The surface of human uteroglobin that this antibody Fv covers is mostly helical, with a short loop, and mixes charged and hydrophobic side chains. All structures and outcomes here are computed predictions, not assay results.

Target: EICPSFQRVIETLLMDTPSSYEAAMELFSPDQDMREAGAQLKKLVDTLPQKPRESIIKLMEKIAQSSLCN

Starting Fv: VH: QVQLQQSGPRLVRPSQTLSLTCAISGDSIGSGYVHLSWIRQSPSRGLEWLGRTNQYSSLFDDYAVSVKSRITVNPDTSRNQFTLQLNSVTPEDTALYYCARVVIISNPGGTYEYYWGQGTLVTVSS VL: QSALTQPASVSGSPGQSITISCTGTSSEVRISQAISWYQQHPDKAPKVLLYEVSKRPSGVSSRFSGSKSGNTASLTISGLQAEDQADYHCSSRLWLTKYVFGGGTKLTVL

Predicted complex (target, then binder):
């Protein structure tokens, strides 16, 4: 099952600020390389046009609701 | 400029469903992430966040534990509005209800733009 | 179930600085970046003063500043003015099931 803290990381990655994403990630005690990689990923996600961004969010919803994950 | 206009009844009887609508006018320009929330305020509990949804999906919908079994927040993008439904109300649900829209603009470095409705005082009484 | 703790009231004189505290658990404050402060005048909707601990939306005076240390977040208002007399609320959002407000602080400007 997807834990609430991981769901917060995904939510902040897709729909919140870099600072909120960093705070959510800190719950998992990332090392420096993980922090840097996460920051680069967040930057790329934030540059996505609206349609691909919306599609990723909808895909995450399908995955979370799938019997494969429940 | 973005404005939020609330509508709905001001008196609801116990055990009924409280329904409020928040209509959004004046679309914001630019990219961003949108969160849509309902908040209420009462003398006994102060400000109380009730629930949140977004314009894209229900995946990250979030509701306060105190109302989770009775609440639904629904976006209606075709009418540029969103709604609150709170079932099985009691007098303890009497409060001033606000809708809020937060637009998060992540470039550069992230900023928040906040829009609040005017407030609707709802009384639950027989 | 957890609520943020704020003093019920604070007071100050024009020109002074005052600080309003907001205390919670480690997960509510210490490790959270989703801490916000709101100003509310009588019969008005709350207005956001600060978000993400210390960031100001456009149009909010630099007299309002925020910080946190340990499990306590703080709003500082410098150069108090009569118009600052209002209720002040803090909030924290941690994850899907935890979004809380403080009980509110009434600021009186004497």
């Amino acid at each position: 099952e997807i834990c609430p803290s991981f769901q917060r990381v995904i939510e902040t990655l897709l729909m919140d600020t870099p600072s909120s994403y960093e705070a959510a990630m800190e719950l998992f005690s990332p090392d420096q390389d993980m922090r840097e990689a996460g920051a680069q990923l967040k930057k790329l996600v934030d540059t996505l046009p609206q349609k691909p961004r919306e599609s990723i969010i909808k895909l995450m919803e399908k995955i979370a609701q799938s019997s494969l994950c429940n | 400029q973005v404005q939020l206009q609330q509508s709905g009844p001001r008196l609801v009887r116990p055990s009924q469903t409280l329904s409020l609508t928040c209509a959004i006018s004046g679309d914001s320009i630019g990219s961003g992430y949108v969160h849509l929330s309902w908040i209420r305020q009462s003398p006994s509990r102060g400000l109380e966040w009730l629930g949140r949804t977004n314009q894209y999906s229900s995946l990250f919908d979030d509701y306060a534990v105190s109302v989770k079994s009775r609440i639904t927040v629904n976006p209606d993008t075709s009418r540029n509005q969103f709604t609150l439904q709170l079932n099985s109300v009691t007098p303890e649900d009497t409060a001033l209800y606000y809708c809020a829209r937060v637009v998060i603009i992540s470039n550069p470095g992230g900023t928040y733009e906040y829009y609040w409705g005017q407030g609707t005082l709802v009384t639950v009484s027989s | 179930q957890s609520a943020l703790t704020q003093p019920a009231s604070v007071s100050g004189s024009p020109g002074q600085s005052i600080t309003i505290s907001c205390t919670g658990t480690s997960s509510e404050v210490r490790i959270s970046q989703a801490i916000s402060w709101y100003q509310q005048h009588p019969d008005k909707a709350p207005k956001v003063l600060l978000y993400e601990v210390s960031k100001r939306p456009s149009g909010v005076s630099s007299r309002f500043s925020g910080s946190k240390s340990g499990n306590t977040a703080s709003l500082t208002i410098s150069g108090l003015q009569a118009e600052d007399q209002a209720d002040y609320h803090c909030s924290s959002r941690l994850w899907l099931t935890k979004y809380v407000f403080g009980g509110g602080t009434k600021l009186t400007v004497l």

H: and L: mark heavy- and light-chain residues, and target residues have no prefix. Numbering is sequential along each chain. Each design is made from, and compared with, the best so far, called the parent sequence. The starting Fv has no reliable pose.

## Design 1: H:I104L

The predicted takeaway for H:I104L is that binding deteriorates. The replacement only moves a side-chain branch in CDR-H3, and with neither version confidently placed, contacts cannot explain the loss.

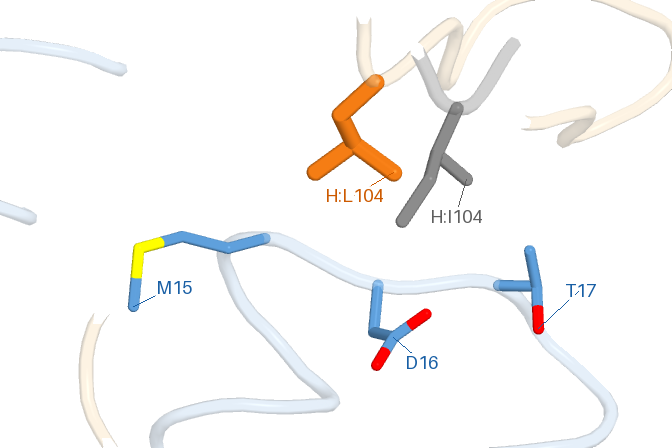
H:I104L with target M15, D16 and T17, showing the old side chain gray, the new one orange and the target blue. Dashes in these pictures mark polar contacts in a single prediction; the text follows the consensus of the predictions, so the two can differ.

## Design 2: H:Y56S

With H:Y56S, modelled target engagement is comparable to the parent sequence's. CDR-H2 loses an aromatic ring, but the pose stays uncertain, so this says little about the ring's role.

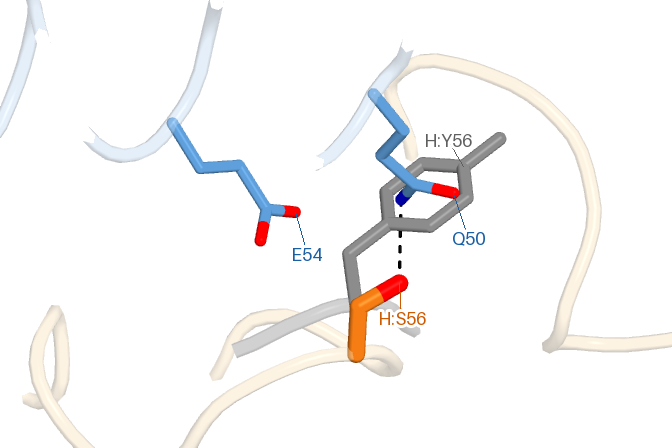
H:Y56S with target Q50 and E54, the old binder laid onto the new pose.

## Design 3: H:S31V and H:L59Y

The H:S31V, H:L59Y variant seems, by prediction, to bind about as strongly as the parent sequence. H:Y59 in CDR-H2 hydrogen-bonds to Q7 and lies against Q7, E61 and A64, while H:V31 in CDR-H1 finds no lasting contact. Neither is kept.

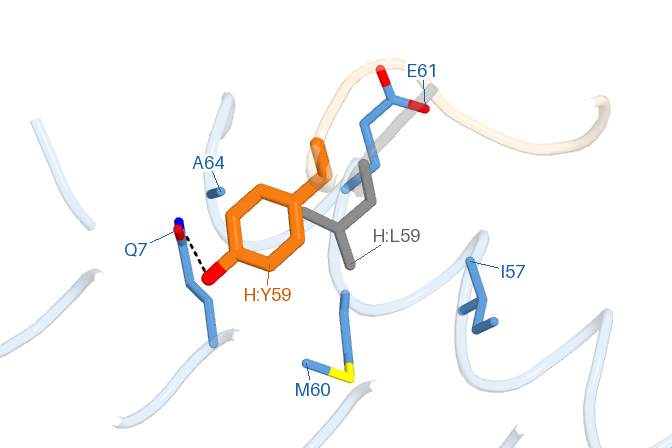
H:L59Y with target Q7, E61 and A64.

## Design 4: H:G32Q and H:Y33M

H:G32Q with H:Y33M probably makes no difference to computed binding. In CDR-H1, H:Q32 hydrogen-bonds to the L48 backbone and meets R53, and H:M33 rests on M15, Q50 and R53. These plausible contacts bring no advantage, and the start remains the parent sequence.

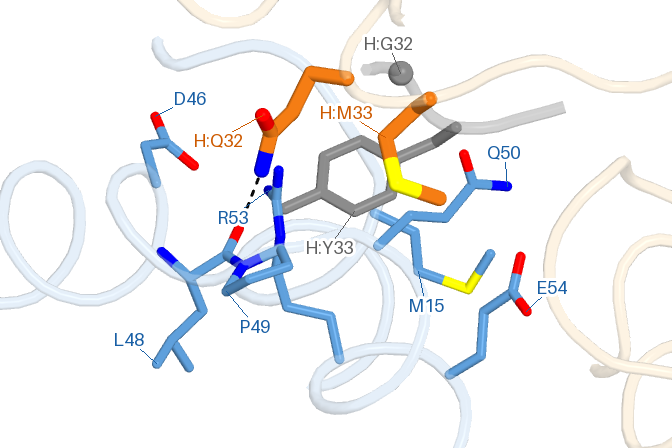
H:G32Q and H:Y33M with target M15, L48, Q50 and R53.

## Design 5: L:R93Y

For L:R93Y, the upshot is that predicted binding improves greatly. The new CDR-L3 tyrosine only grazes R8, which hardly accounts for such a gain. More likely, the benefit comes from removing a positive charge that repels R8. This becomes the parent sequence.

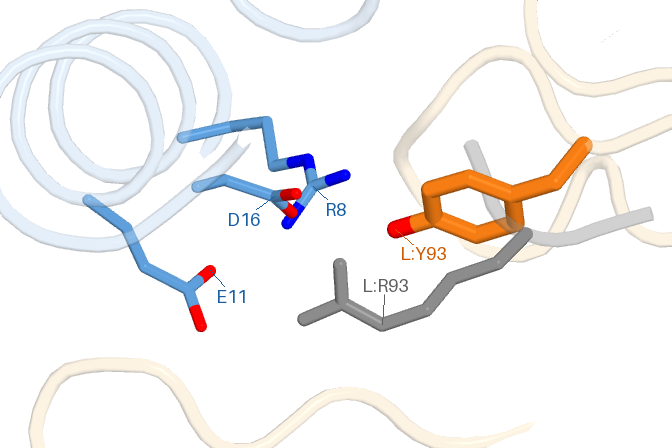
L:R93Y with target R8, E11 and D16.

## Design 6: L:Q33A

L:Q33A leaves modelled engagement level with the parent sequence. The CDR-L1 glutamine touches S19 and A23, whereas alanine reaches only S19, so the extra reach appears dispensable. Glutamine stays.

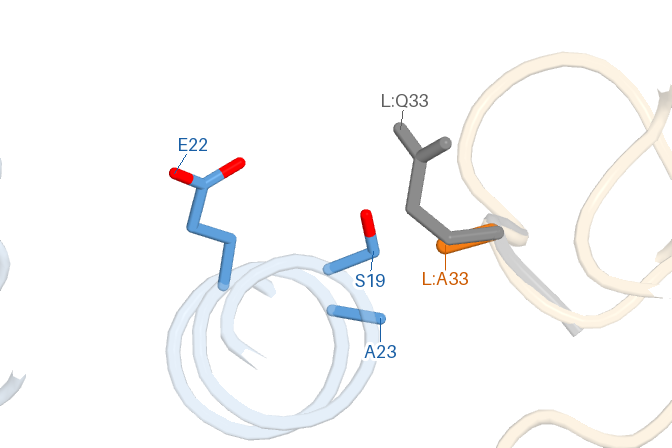
L:Q33A with target S19, E22 and A23.

## Design 7: H:H35R and H:S106L

The H:H35R, H:S106L variant appears in the model to bind slightly more strongly than the parent sequence. In CDR-H1, H:R35 exchanges histidine's hydrogen bond to E11 for a salt bridge with D16. In CDR-H3, H:L106 gives up serine's hydrogen bond to R53 and leans on D16. The charge pairing may help, but neither replacement is tested alone. Both are carried forward.

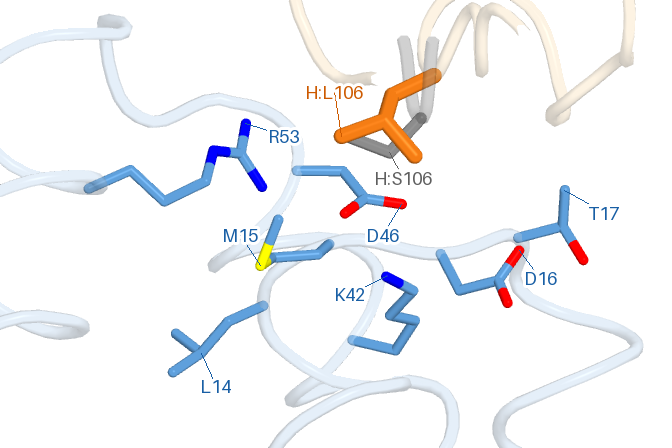
H:S106L with target D16, D46 and R53.

## Design 8: H:Y33I

H:Y33I probably improves binding, according to the prediction. Tyrosine lies against Q50 and R53 and hydrogen-bonds to the latter; isoleucine still touches R53 and picks up M15. A compact aliphatic group may suit that methionine well enough to outweigh the lost bond, although contacts also shift elsewhere. H:I33 joins the parent sequence.

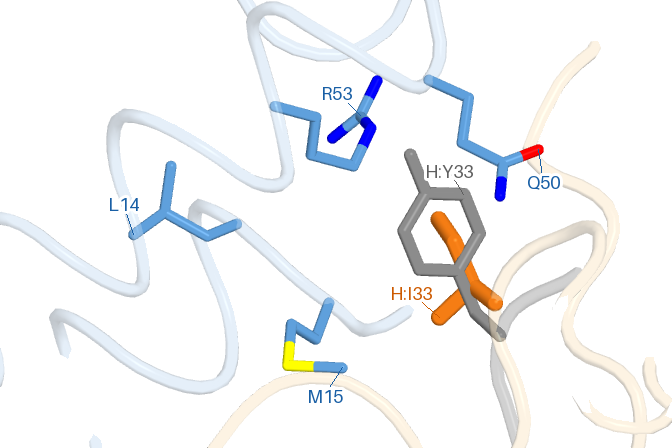
H:Y33I with target M15, Q50 and R53.

## Design 9: H:F60N

The verdict on H:F60N is that computed binding deteriorates. The CDR-H2 phenylalanine spans Q7, I10, E11 and M15, while asparagine retains only E11. Uncovering hydrophobic I10 and M15 presumably costs more than new hydrogen bonds elsewhere repay.

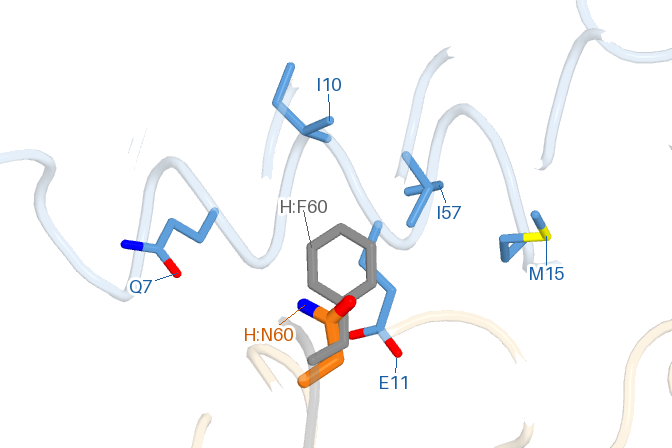
H:F60N with target Q7, I10, E11 and M15.

## Design 10: H:G109D

After H:G109D, expected engagement matches the parent sequence's. This CDR-H3 glycine just brushes P18, and aspartate holds no steady contact, so its charge apparently has no partner. Glycine is retained.

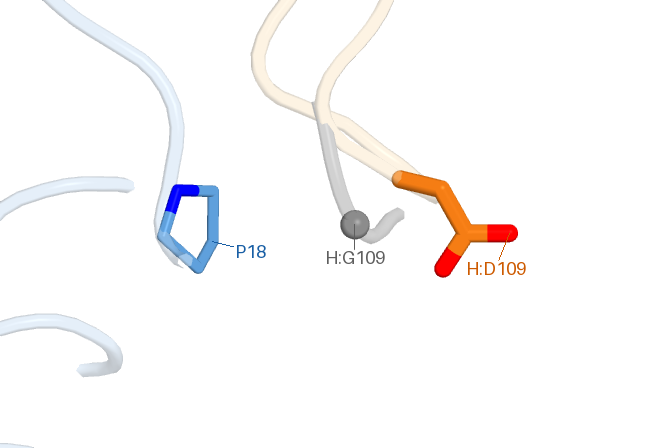
H:G109D with target P18.

## Design 11: H:Y56Q and L:K55L

The H:Y56Q, L:K55L variant is predicted to bind less strongly than the parent sequence. H:Y56 covers M15, Q50, E54 and I57 and hydrogen-bonds to Q50; glutamine keeps only E54, adding a backbone hydrogen bond to K58. In CDR-L2, leucine loses lysine's faint touch on S19. The missing ring is the likelier cause, but the replacements are not separated, and H:Y56S is neutral in the poorly placed starting Fv.

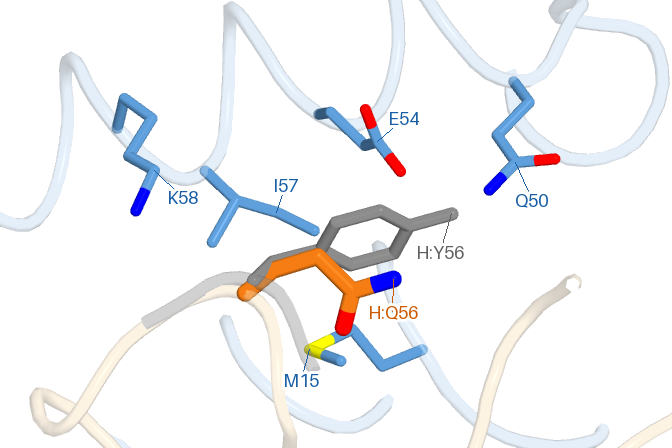
H:Y56Q with target M15, Q50, E54, I57 and K58.

## Design 12: H:S31Y

H:S31Y probably leaves modelled binding unchanged. Like serine, tyrosine merely skims Q50, so the larger side chain seems to find little to cover. It is not adopted.

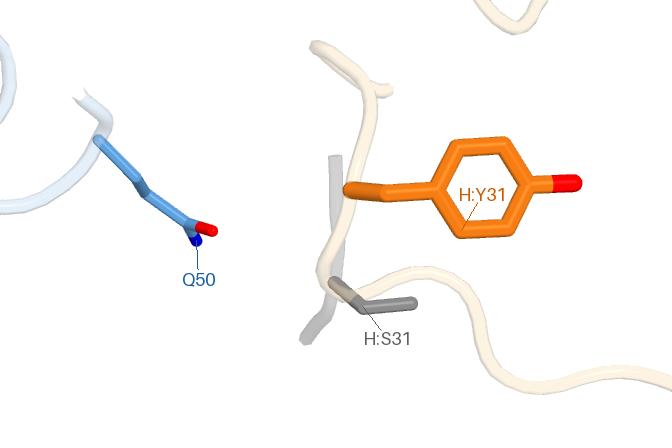
H:S31Y with target Q50, the old binder laid onto the new pose.

## Design 13: H:S31L

The takeaway for H:S31L is that predicted binding holds steady. Leucine also scarcely reaches Q50, suggesting a tolerant position on the rim of the interface. Serine stays.

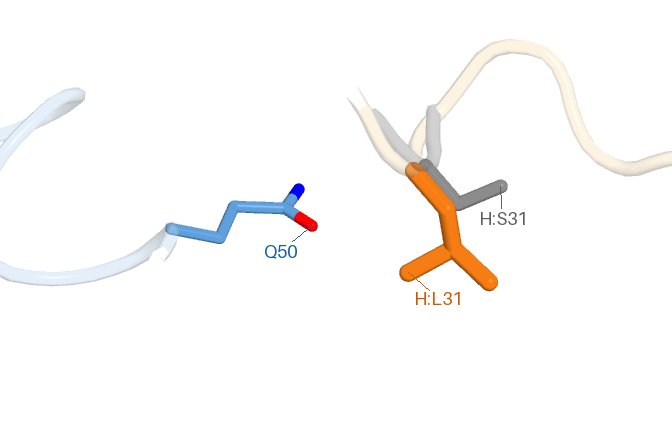
H:S31L with target Q50.

## Design 14: H:G110F

With H:G110F, computed engagement falls far below the parent sequence's. Glycine in CDR-H3 lightly touches T17 and P18, whereas phenylalanine presses on both and on D46. Meanwhile the H:G30 and H:G32 backbones lose their hydrogen bonds to Q50, and H:Y56 leaves M15. The added bulk, or the loss of glycine's flexibility, may change how the Fv sits.

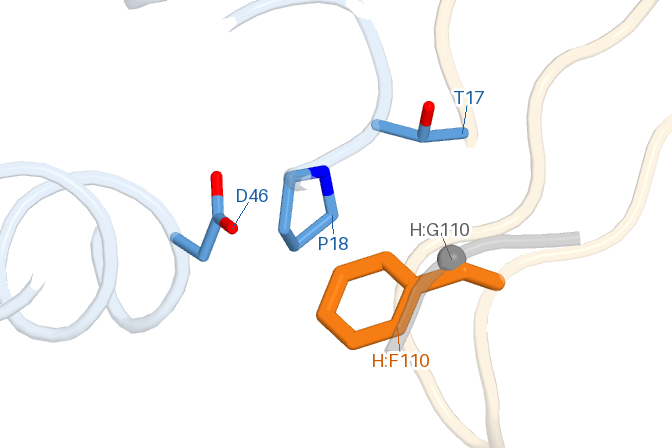
H:G110F with target T17, P18 and D46.

## Design 15: H:G109Y

The H:G109Y variant seems in the model to bind about as strongly as the parent sequence. Glycine's glancing contact with P18 goes, and tyrosine, like aspartate, finds no stable partner, perhaps because it points toward solvent. It is not kept.

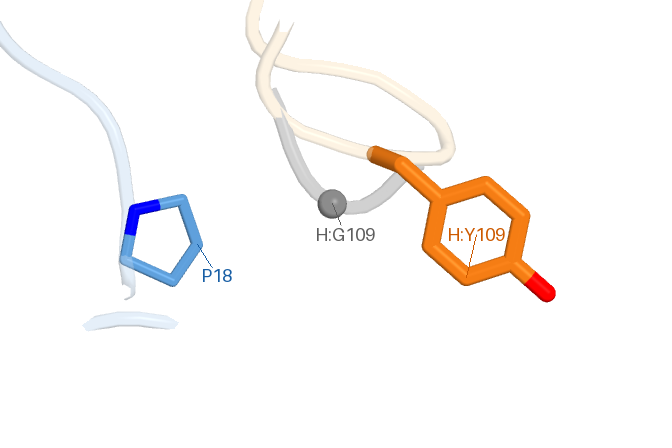
H:G109Y with target P18.

## What uteroglobin wants from a binder

The best overall is design 8, carrying L:R93Y, H:H35R, H:S106L and H:Y33I. It is predicted to bind far better than the start, with moderate confidence in the interface.

Final Fv: VH: QVQLQQSGPRLVRPSQTLSLTCAISGDSIGSGIVRLSWIRQSPSRGLEWLGRTNQYSSLFDDYAVSVKSRITVNPDTSRNQFTLQLNSVTPEDTALYYCARVVIILNPGGTYEYYWGQGTLVTVSS VL: QSALTQPASVSGSPGQSITISCTGTSSEVRISQAISWYQQHPDKAPKVLLYEVSKRPSGVSSRFSGSKSGNTASLTISGLQAEDQADYHCSSYLWLTKYVFGGGTKLTVL

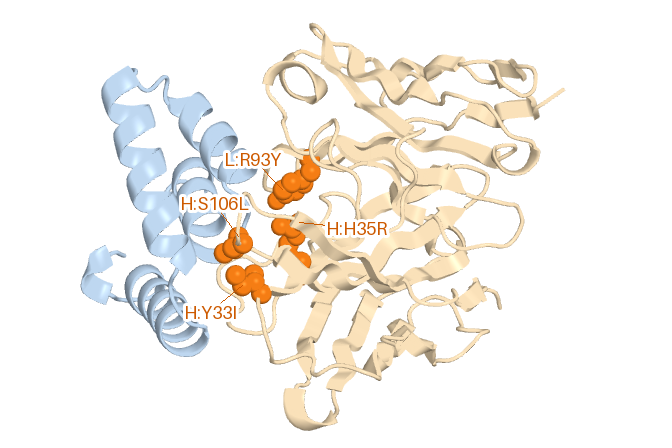
The final complex, with uteroglobin pale blue, the Fv pale orange and side chains that differ from the start as orange spheres.

The predictions favor hydrophobic cover around M15: a compact aliphatic side chain at H:33, phenylalanine at H:60 reaching to I10 and, less certainly, tyrosine at H:56 extending to I57. Beside R8 they strongly prefer neutral tyrosine to arginine at L:93, with L:W95 lying against R8 and L27.

Polar contacts surround this patch. H:R35 pairs with D16 and H:L106 now rests on D46, though their slight benefit is seen only jointly. H:R52 pairs with E11, H:S57 and H:S58 hydrogen-bond to E61, and L:E52 hydrogen-bonds to T17, S19 and S20, but no design varies these positions.

H:31, H:109 and L:33 tolerate the replacements tried without gaining from them. The predictions favor keeping isoleucine over leucine at H:104, and avoiding a small polar residue at H:60, a positive charge at L:93 and a bulky ring in place of H:G110.